# Reading a nanobody's interface with a Paenibacillus VOC family protein

## The starting design and how it sits

The starting design is a 123-residue nanobody set against a VOC family protein from Paenibacillus. All structures and binding effects described here are computed, not measured.

Target sequence: MLVKGFNHLTINVKNLDKSLDFYTQILGLMIRHKGNKDPYLEWGTAWICLVEQENYSENIERKLGFDHIAFYIEEEYFMDAVKVLQENEVHIVRGPIQRGLGWTINFLDPDGIQLELHTSNLEERMKIWK

Starting nanobody sequence: QVQLQESGGGLVQAGGSLRLSCAASGQTFIINSMGWFRQAPGKEREFVALIKLRRGNTYYADSVQGRFTISRDNAETTVYLQMNSLKPEDTAVYYCAALGGIGFRNPRAYYYWGQGTQVTVSS

Backbone model:
């Protein structure tokens, strides 16, 4: 069996117009499909689908389950990205912070989904874990 | 697919003004932003200005802040760069760019580019 990797992420959002502003205008994702309630977005090689769920409520309690997802960003882009997040008053959870030879920043989308930009990868990380 | 067509470059005296235009055609609905970069001889391509197309937010390089204004045409996907108080150091090839990523000040963040238009500012 040959699994080729990550295929896509689906995110439930309360307000699609607000989330499209965040993902396409602040983060700069490309719209590949303009579905009325489920647009497909692209971020580098990542396929992200937003699905509007007006009646879902937020739960601010800490629960077991999904914490965040990280995307690879090349180091030369990283500080420009940090500047954009700060200029748009995006909720920064932590960072910018150095992790080994790489950098990370963690932030929230409009519905409290935690995202991370990371300049390093697993191979580089394993070189430091001794 | 998106095509970008620039116009408006030329020769101008220091202190003068020029207005550049960039018209987008093709699948323009995919474009979230449009902007301008410039490249002087022997230098790297550098960020000049950007406009976000859904909300109209604008961003400028420090070197042009207060002198250059980016704007858009509501009827078509066309952006303009009004360049006032031009200096000899503004001499460069100016490139229109579209569909920038989060690091939009980096030219590598853009999917589409125009061919460039020369701006020459004489002293």
């Amino acid at each position: 069996m040959l699994v080729k990797g990550f295929n896509h992420l689906t995110i439930n959002v309360k307000n699609l117009d607000k989330s499209l502003d965040f993902y396409t205008q602040i983060l700069g994702l490309m719209i590949r499909h303009k579905g009325n309630k489920d647009p497909y977005l692209e971020w580098g090689t990542a396929w992200i689908c937003l699905v509007e769920q007006e009646n879902y409520s937020e739960n601010i309690e800490r629960k077991l389950g999904f914490d965040h997802i990280a995307f690879y960003i090349e180091e030369e882009y990283f500080m420009d990205a940090v500047k954009v997040l700060q200029e748009n008053e995006v909720h920064i959870v932590r960072g910018p912070i150095q992790r080994g030879l790489g950098w990370t920043i963690n932030f929230l989308d409009p519905d409290g989904i935690q995202l991370e930009l990371h300049t390093s990868n697993l191979e580089e990380r394993m070189k430091i874990w001794k | 697919q998106v095509q970008l067509q620039e116009s408006g470059g030329g020769l101008v005296q220091a202190g003068g003004s020029l207005r550049l235009s960039c018209a987008a055609s093709g699948q323009t609905f995919i474009i979230n932003s449009m902007g301008w970069f410039r490249q002087a001889p022997g230098k790297e391509r550098e960020f000049v200005a950007l406009i976000k197309l859904r909300r109209g937010n604008t961003y400028y390089a420090d070197s042009v802040q207060g002198r250059f204004t980016i704007s858009r045409d509501n009827a078509e996907t066309t952006v303009y760069l009004q360049m006032n108080s031009l200096k000899p150091e503004d001499t460069a090839v100016y490139y229109c760019a579209a569909l920038g990523g989060i690091g939009f000040r980096n030219p590598r963040a853009y999917y589409y580019w125009g061919q460039g238009t020369q701006v020459t500012v004489s002293s």

Numbering runs sequentially along each chain, without an antibody scheme. The nanobody's CDR1 and CDR2 loops meet the target helix carrying Asp17, Asp21, Thr24 and Gln25. In CDR3, Ile102 lies against target Leu27, Ala81, Val84 and Leu85, while Arg105 and Arg108 pair with acidic target residues. Each mutant is built from, and compared with, the best design so far.

## CDR3 and CDR2 along the target's helices

What does Gly103→Ala in the nanobody's CDR3 do?

Predicted binding is improved. Glycine only grazes target Asp80, whereas alanine rests against target Tyr77. The added methyl group probably supplies a little nonpolar packing and may also stiffen the loop. Ala103 is kept.

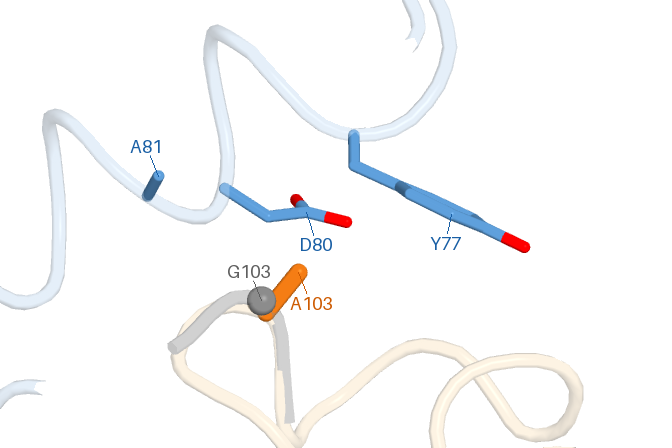
Gly103→Ala beside target Tyr77, Asp80 and Ala81, with the old side chain gray, the new one orange and target residues blue. Each close-up shows one of several predicted models, with close polar atoms joined by dashes; a bond that most other predictions lack is treated as absent in the text.

What follows from Lys52→Met and Arg55→Leu in CDR2, with Leu99→Gly and Arg105→Lys in CDR3?

The set is predicted to be helpful. The pose shifts, and Leu55 trades arginine's salt bridges to target Asp17 and Asp21 for packing on target Asp21, Gln25 and Ile26. Met52 still leans on target Gln25 but lacks lysine's hydrogen bond, and Gly99 gives up target Met30. Lys105 pairs with target Asp80, whereas arginine paired with target Glu87 uncomfortably near target Lys83. Better packing and charge placement may both contribute, though no mutation is isolated. All four carry forward.

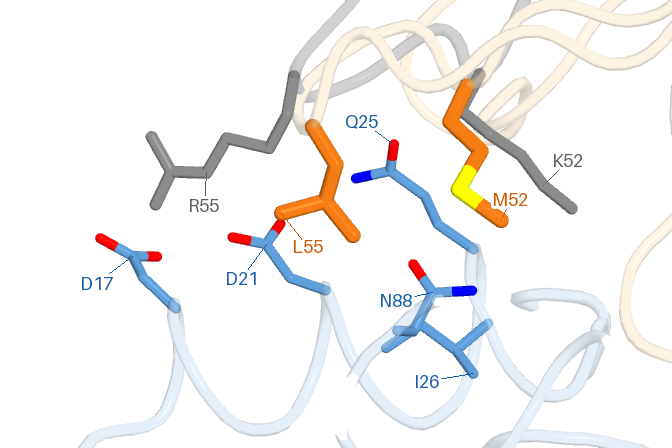
Arg55→Leu and Lys52→Met with target Asp17, Asp21, Gln25, Ile26 and Asn88.

How do Ala103→Gln and Tyr112→Arg, both in CDR3, fare?

They improve predicted binding. In the shifted pose Ala103 has no stable contact, but the longer glutamine reaches target Ile73 and Tyr77. Arg112 largely loses tyrosine's packing on target Met30. Nanobody Ile102 gains a backbone hydrogen bond with target Ala81 and packing on target Leu85, suggesting a more snugly seated loop. Both mutations are kept, with the credit undivided.

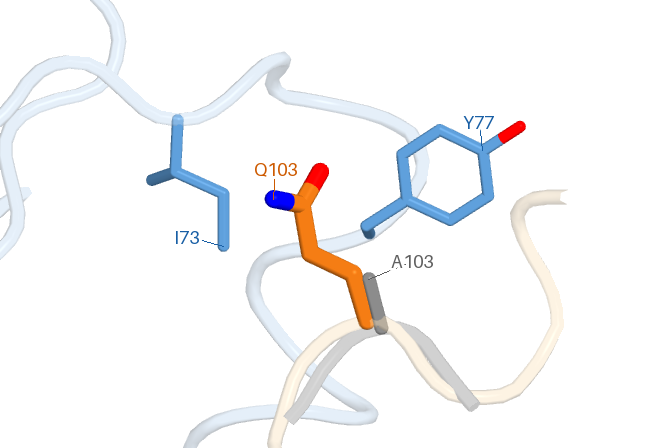
Ala103→Gln with target Ile73 and Tyr77.

## CDR1 and neighboring loops around target Gln25

What is the effect of Ser33→Asn in CDR1?

Predicted binding is unchanged. Serine scarcely reaches target Gln25, while asparagine packs on it and hydrogen-bonds to its backbone. However, nanobody Asn32 loses its own packing there, and nanobody Ile102 loses its backbone bond with target Leu27. Gains and losses seem to cancel, and Ser33 stays.

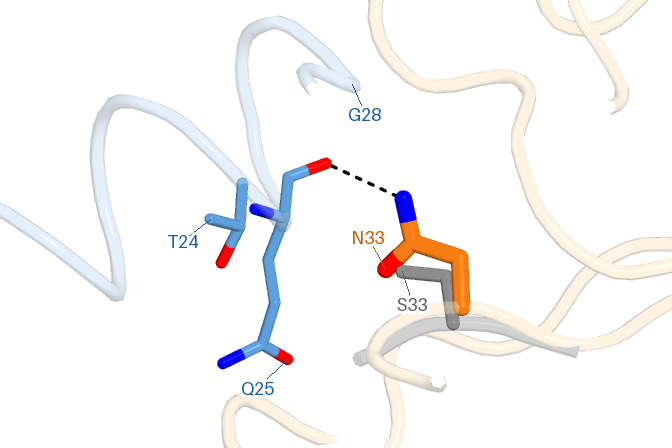
Ser33→Asn with target Thr24, Gln25 and Gly28.

What happens with Asn32→Pro, Arg54→Ala, Gly101→Phe and Arg108→Met, spread over all three loops?

Predicted binding is greatly reduced. The nanobody adopts a different pose, without Asn32's hydrogen bond to target Thr24 or the arginines' salt bridges to target Asp21 and Glu74. Phe101 now packs against target Leu27, Ala81, Val84 and Leu117, where nanobody Ile102 sits in the best design so far. A ring replacing a closely placed glycine may force this rearrangement, but any of the four could contribute. None is kept.

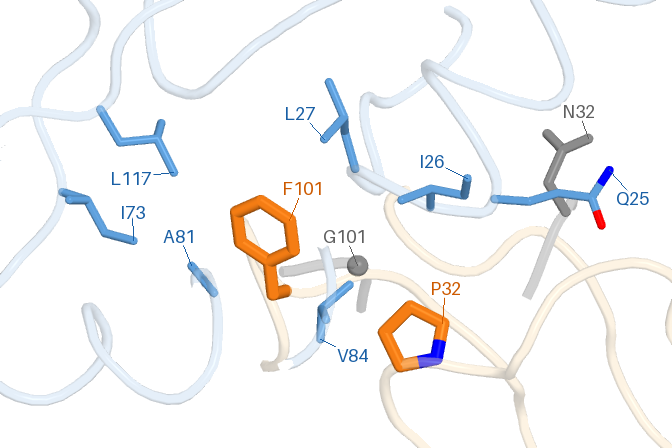
Gly101→Phe and Asn32→Pro with target Gln25, Ile26, Leu27, Ile73, Ala81, Val84 and Leu117.

## CDR2 between target Asp21 and Asn88

Where does Asn57→His in CDR2 leave the design?

This mutation is predicted to be harmless, with no gain. Both side chains hydrogen-bond to target Asn88, so one polar group apparently substitutes for the other. Asn57 stays.

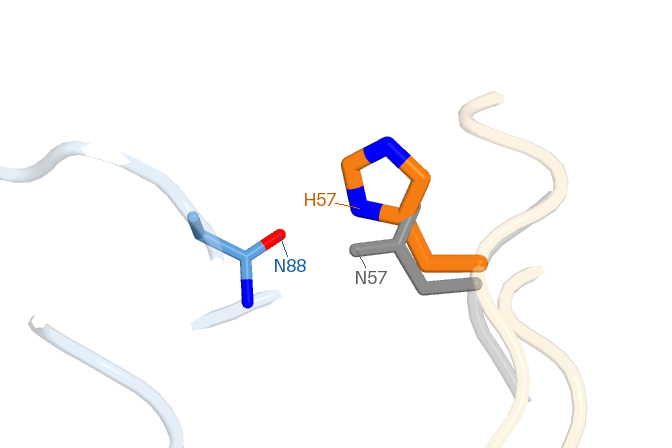
Asn57→His with target Asn88.

What comes of Arg54→Leu, Leu55→Ser and Asn57→Arg in CDR2, plus Asn106→Asp in CDR3?

Together they reduce predicted binding. Leu54 cannot form the salt bridge to target Asp21, and Ser55 loses leucine's packing. Arg57 adds contacts with target Glu87, but Asp106, despite hydrogen-bonding to target Tyr77, brings negative charge near target Glu76. Nanobody Ile102 also loses backbone bonds with target Leu27 and Ala81. Lost packing and repulsion are plausible causes, and the mutant is dropped.

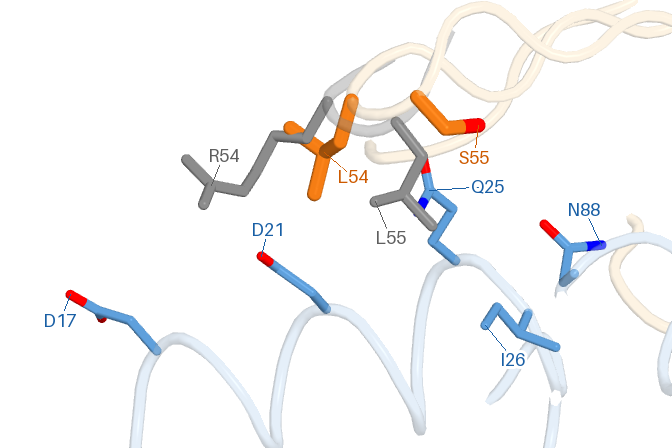
Leu55→Ser and Arg54→Leu with target Asp17, Asp21, Gln25, Ile26 and Asn88.

What does Arg54→Ser do by itself?

It leaves predicted binding unchanged. The salt bridge and packing with target Asp21 disappear, while the backbone hydrogen bond to target Gln25 survives. The ion pair apparently adds little, perhaps because water competes for both charges. Arg54 remains.

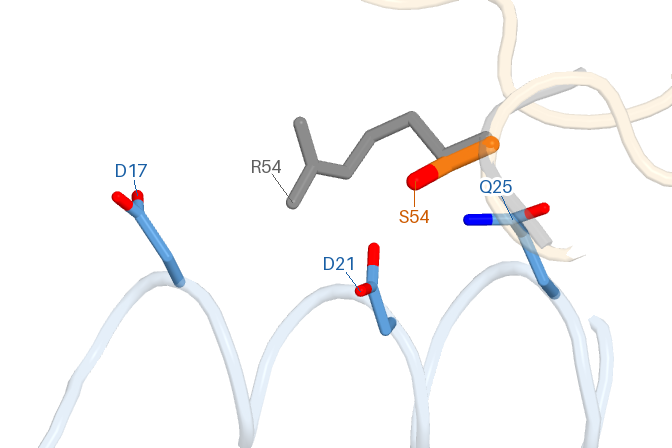
Arg54→Ser with target Asp17, Asp21 and Gln25.

## CDR3 at target Asp80 and Ala81

How does the design respond to Lys105→Ile in CDR3?

The change is predicted to be harmful. Isoleucine packs on target Tyr77 and Asp80 but cannot replace lysine's salt bridge to that aspartate. Nanobody Ile102 also loses its backbone bond with target Ala81. This ion pair may therefore help hold the loop in place, and Lys105 stays.

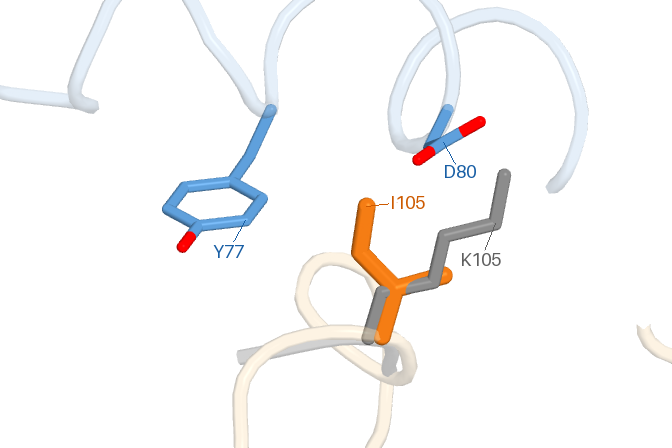
Lys105→Ile with target Tyr77 and Asp80.

What results from Arg54→Gln in CDR2 with Gly100→Arg, Ile102→Phe and Gln103→Phe in CDR3?

Predicted binding is sharply reduced. No reliable pose emerges, so the new contacts are unknown. Beforehand, Gly100 lies close to target Leu27 and Gly28, Gln103 rests on target Ile73 and Tyr77, and Ile102 fills a hydrophobic pocket formed by target Leu27, Trp43, Ala81, Val84, Leu85 and Leu117. Three bulkier side chains may overcrowd this area. The mutant is discarded.

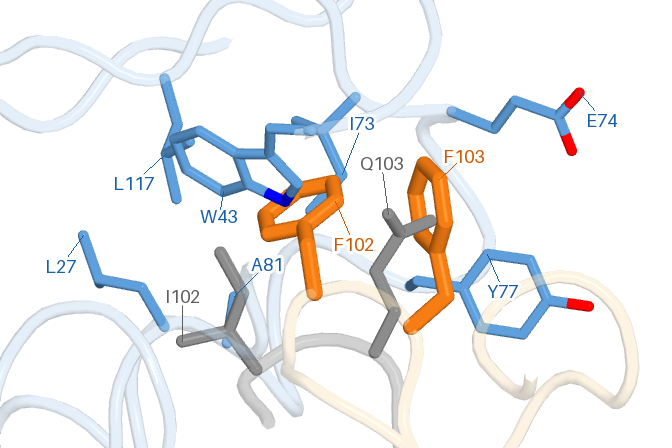
Ile102→Phe and Gln103→Phe, overlaid on the earlier design's pose, with target Leu27, Trp43, Ile73, Glu74, Tyr77, Ala81 and Leu117.

## From the Asp21 helix to the Ile31 strand of the target

How do Ile30→Tyr and Asn32→Asp in CDR1 fare alongside Arg54→Glu in CDR2 and Asn106→His in CDR3?

The combination reduces predicted binding. Tyr30 adds contacts with target Lys34, His106 gains a hydrogen bond to target Tyr77, and Asp32 retains asparagine's contacts. Glu54 loses the salt bridge to target Asp21, and the new negative charges may suit this acidic helix poorly. Nanobody Ile102 again loses its bond with target Ala81. The cause is not isolated, and nothing carries forward.

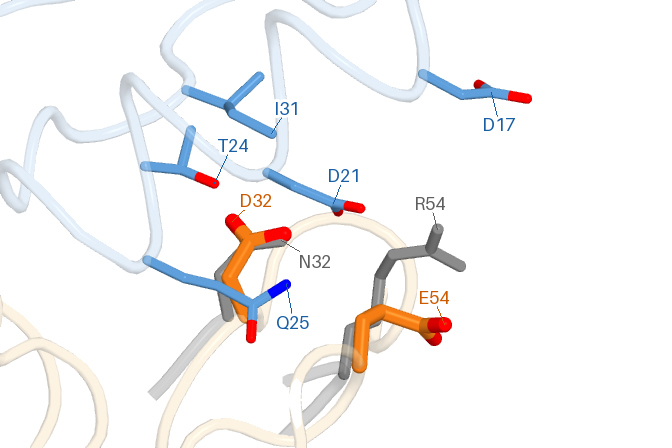
Asn32→Asp and Arg54→Glu with target Asp17, Asp21, Thr24, Gln25 and Ile31.

What about Ile30→Tyr paired with Leu53→Ile in CDR2?

Predicted binding is unchanged. Tyr30 keeps the packing on target Ile31, reaches target His33 and Lys34, and hydrogen-bonds to the latter's backbone. Ile53 preserves the backbone bond to target Gln25. The contacts do not explain why the extra reach brings no benefit. Neither mutation is adopted.

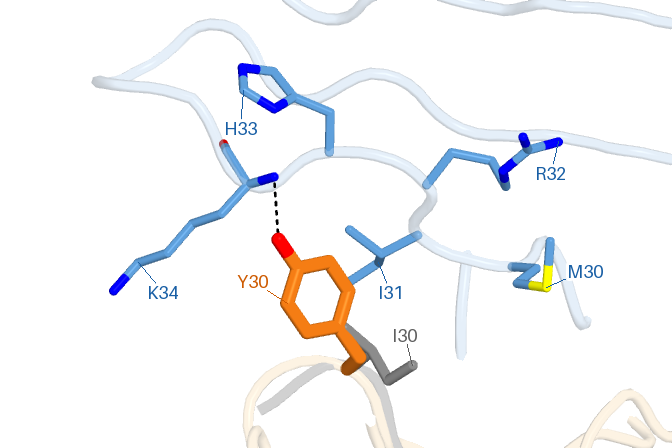
Ile30→Tyr with target Met30, Ile31, Arg32, His33 and Lys34.

## The hydrophobic pocket and the nearby Gln25 surface

What do Met52→Tyr, Arg54→Tyr and Tyr59→Phe in CDR2 do together with Ile102→Ala in CDR3?

They are predicted to be very harmful. The mutant has no dependable pose, so any explanation rests on the earlier contacts. Alanine would leave much of the target's pocket empty, Phe59 lacks the hydroxyl for hydrogen bonding to target Asn88, and two new tyrosines might crowd target Gln25. All four are rejected.

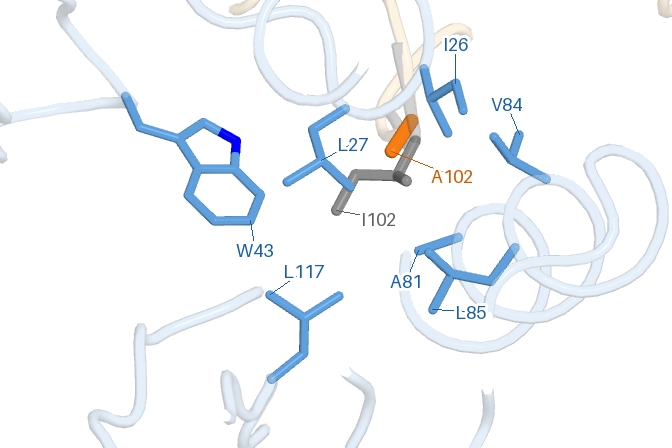
Ile102→Ala with target Ile26, Leu27, Trp43, Ala81, Val84, Leu85 and Leu117.

What is the outcome of Asn32→Thr in CDR1 with Leu55→Lys in CDR2?

The pair leaves predicted binding unchanged. Thr32 loses the hydrogen bond to target Thr24 but still packs on target Thr24 and Gln25. Lys55 lies against target Gln25, Ile26 and Asn88 while leaving target Asp21, its long hydrocarbon stem probably standing in for leucine. Neither is kept.

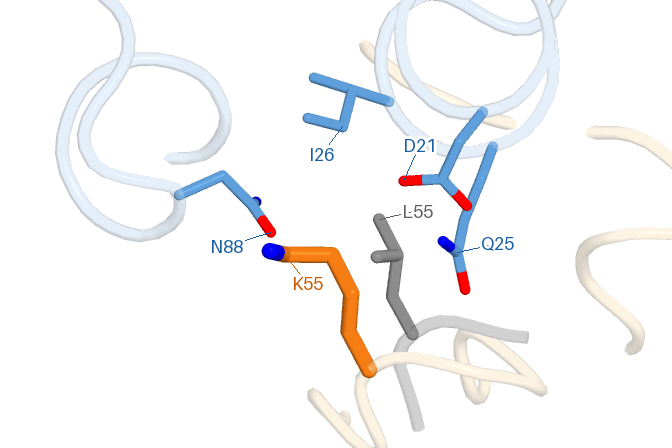
Leu55→Lys with target Asp21, Gln25, Ile26 and Asn88.

What does Ser33→Thr in CDR1 do?

It is predicted to be harmless but no help. Threonine packs on target Gln25, which serine only brushes. As with asparagine here, nanobody Asn32 loses its packing on target Gln25 and nanobody Ile102 loses its bond with target Leu27, so a larger residue seems merely to redistribute contacts. Ser33 stays.

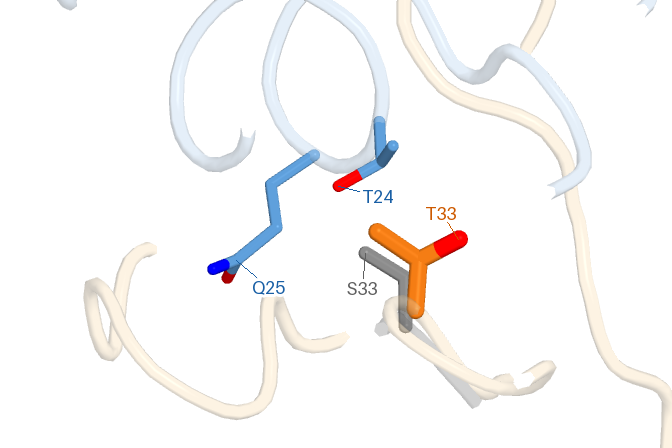
Ser33→Thr with target Thr24 and Gln25.

## What the target wants from a binder

The best design overall carries Lys52→Met, Arg55→Leu, Leu99→Gly, Gly103→Gln, Arg105→Lys and Tyr112→Arg. Its modelled interface is confident, and its predicted binding is greatly improved over the start.

Final nanobody sequence: QVQLQESGGGLVQAGGSLRLSCAASGQTFIINSMGWFRQAPGKEREFVALIMLRLGNTYYADSVQGRFTISRDNAETTVYLQMNSLKPEDTAVYYCAAGGGIQFKNPRAYYRWGQGTQVTVSS

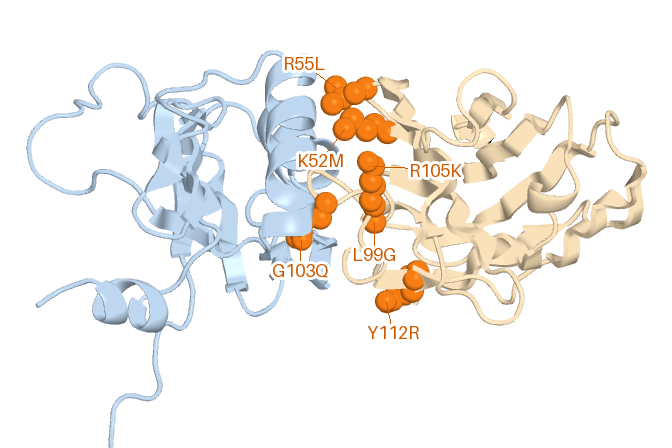
The whole final complex, with the target pale blue, the nanobody pale orange and side chains that differ from the start as orange spheres.

The predictions favor a CDR3 that seats a medium-sized hydrophobic side chain, Ile102, in the pocket around target Leu27, Trp43 and Leu117, with a backbone bond to target Ala81. Both mutants replacing this isoleucine lack a reliable pose, though each has other mutations. Beside it, the predictions favor a side chain at nanobody position 103 that reaches target Tyr77, and a positive charge at 105 facing target Asp80.

In CDR2, the favored arrangement has backbone bonds to target Gln25, enough hydrocarbon at position 55 to cover target Ile26, and hydrogen-bonding groups at 57 and 59 for target Asn88. The salt bridge from nanobody Arg54 appears dispensable, and extra CDR1 contacts bring no predicted gain.

The clearest thing to avoid is swapping nanobody Lys105 for a hydrophobic residue. Combined mutants also argue, less firmly, against bulk at nanobody Gly100 or Gly101, resizing Ile102, and placing negative charges near the target's acidic residues.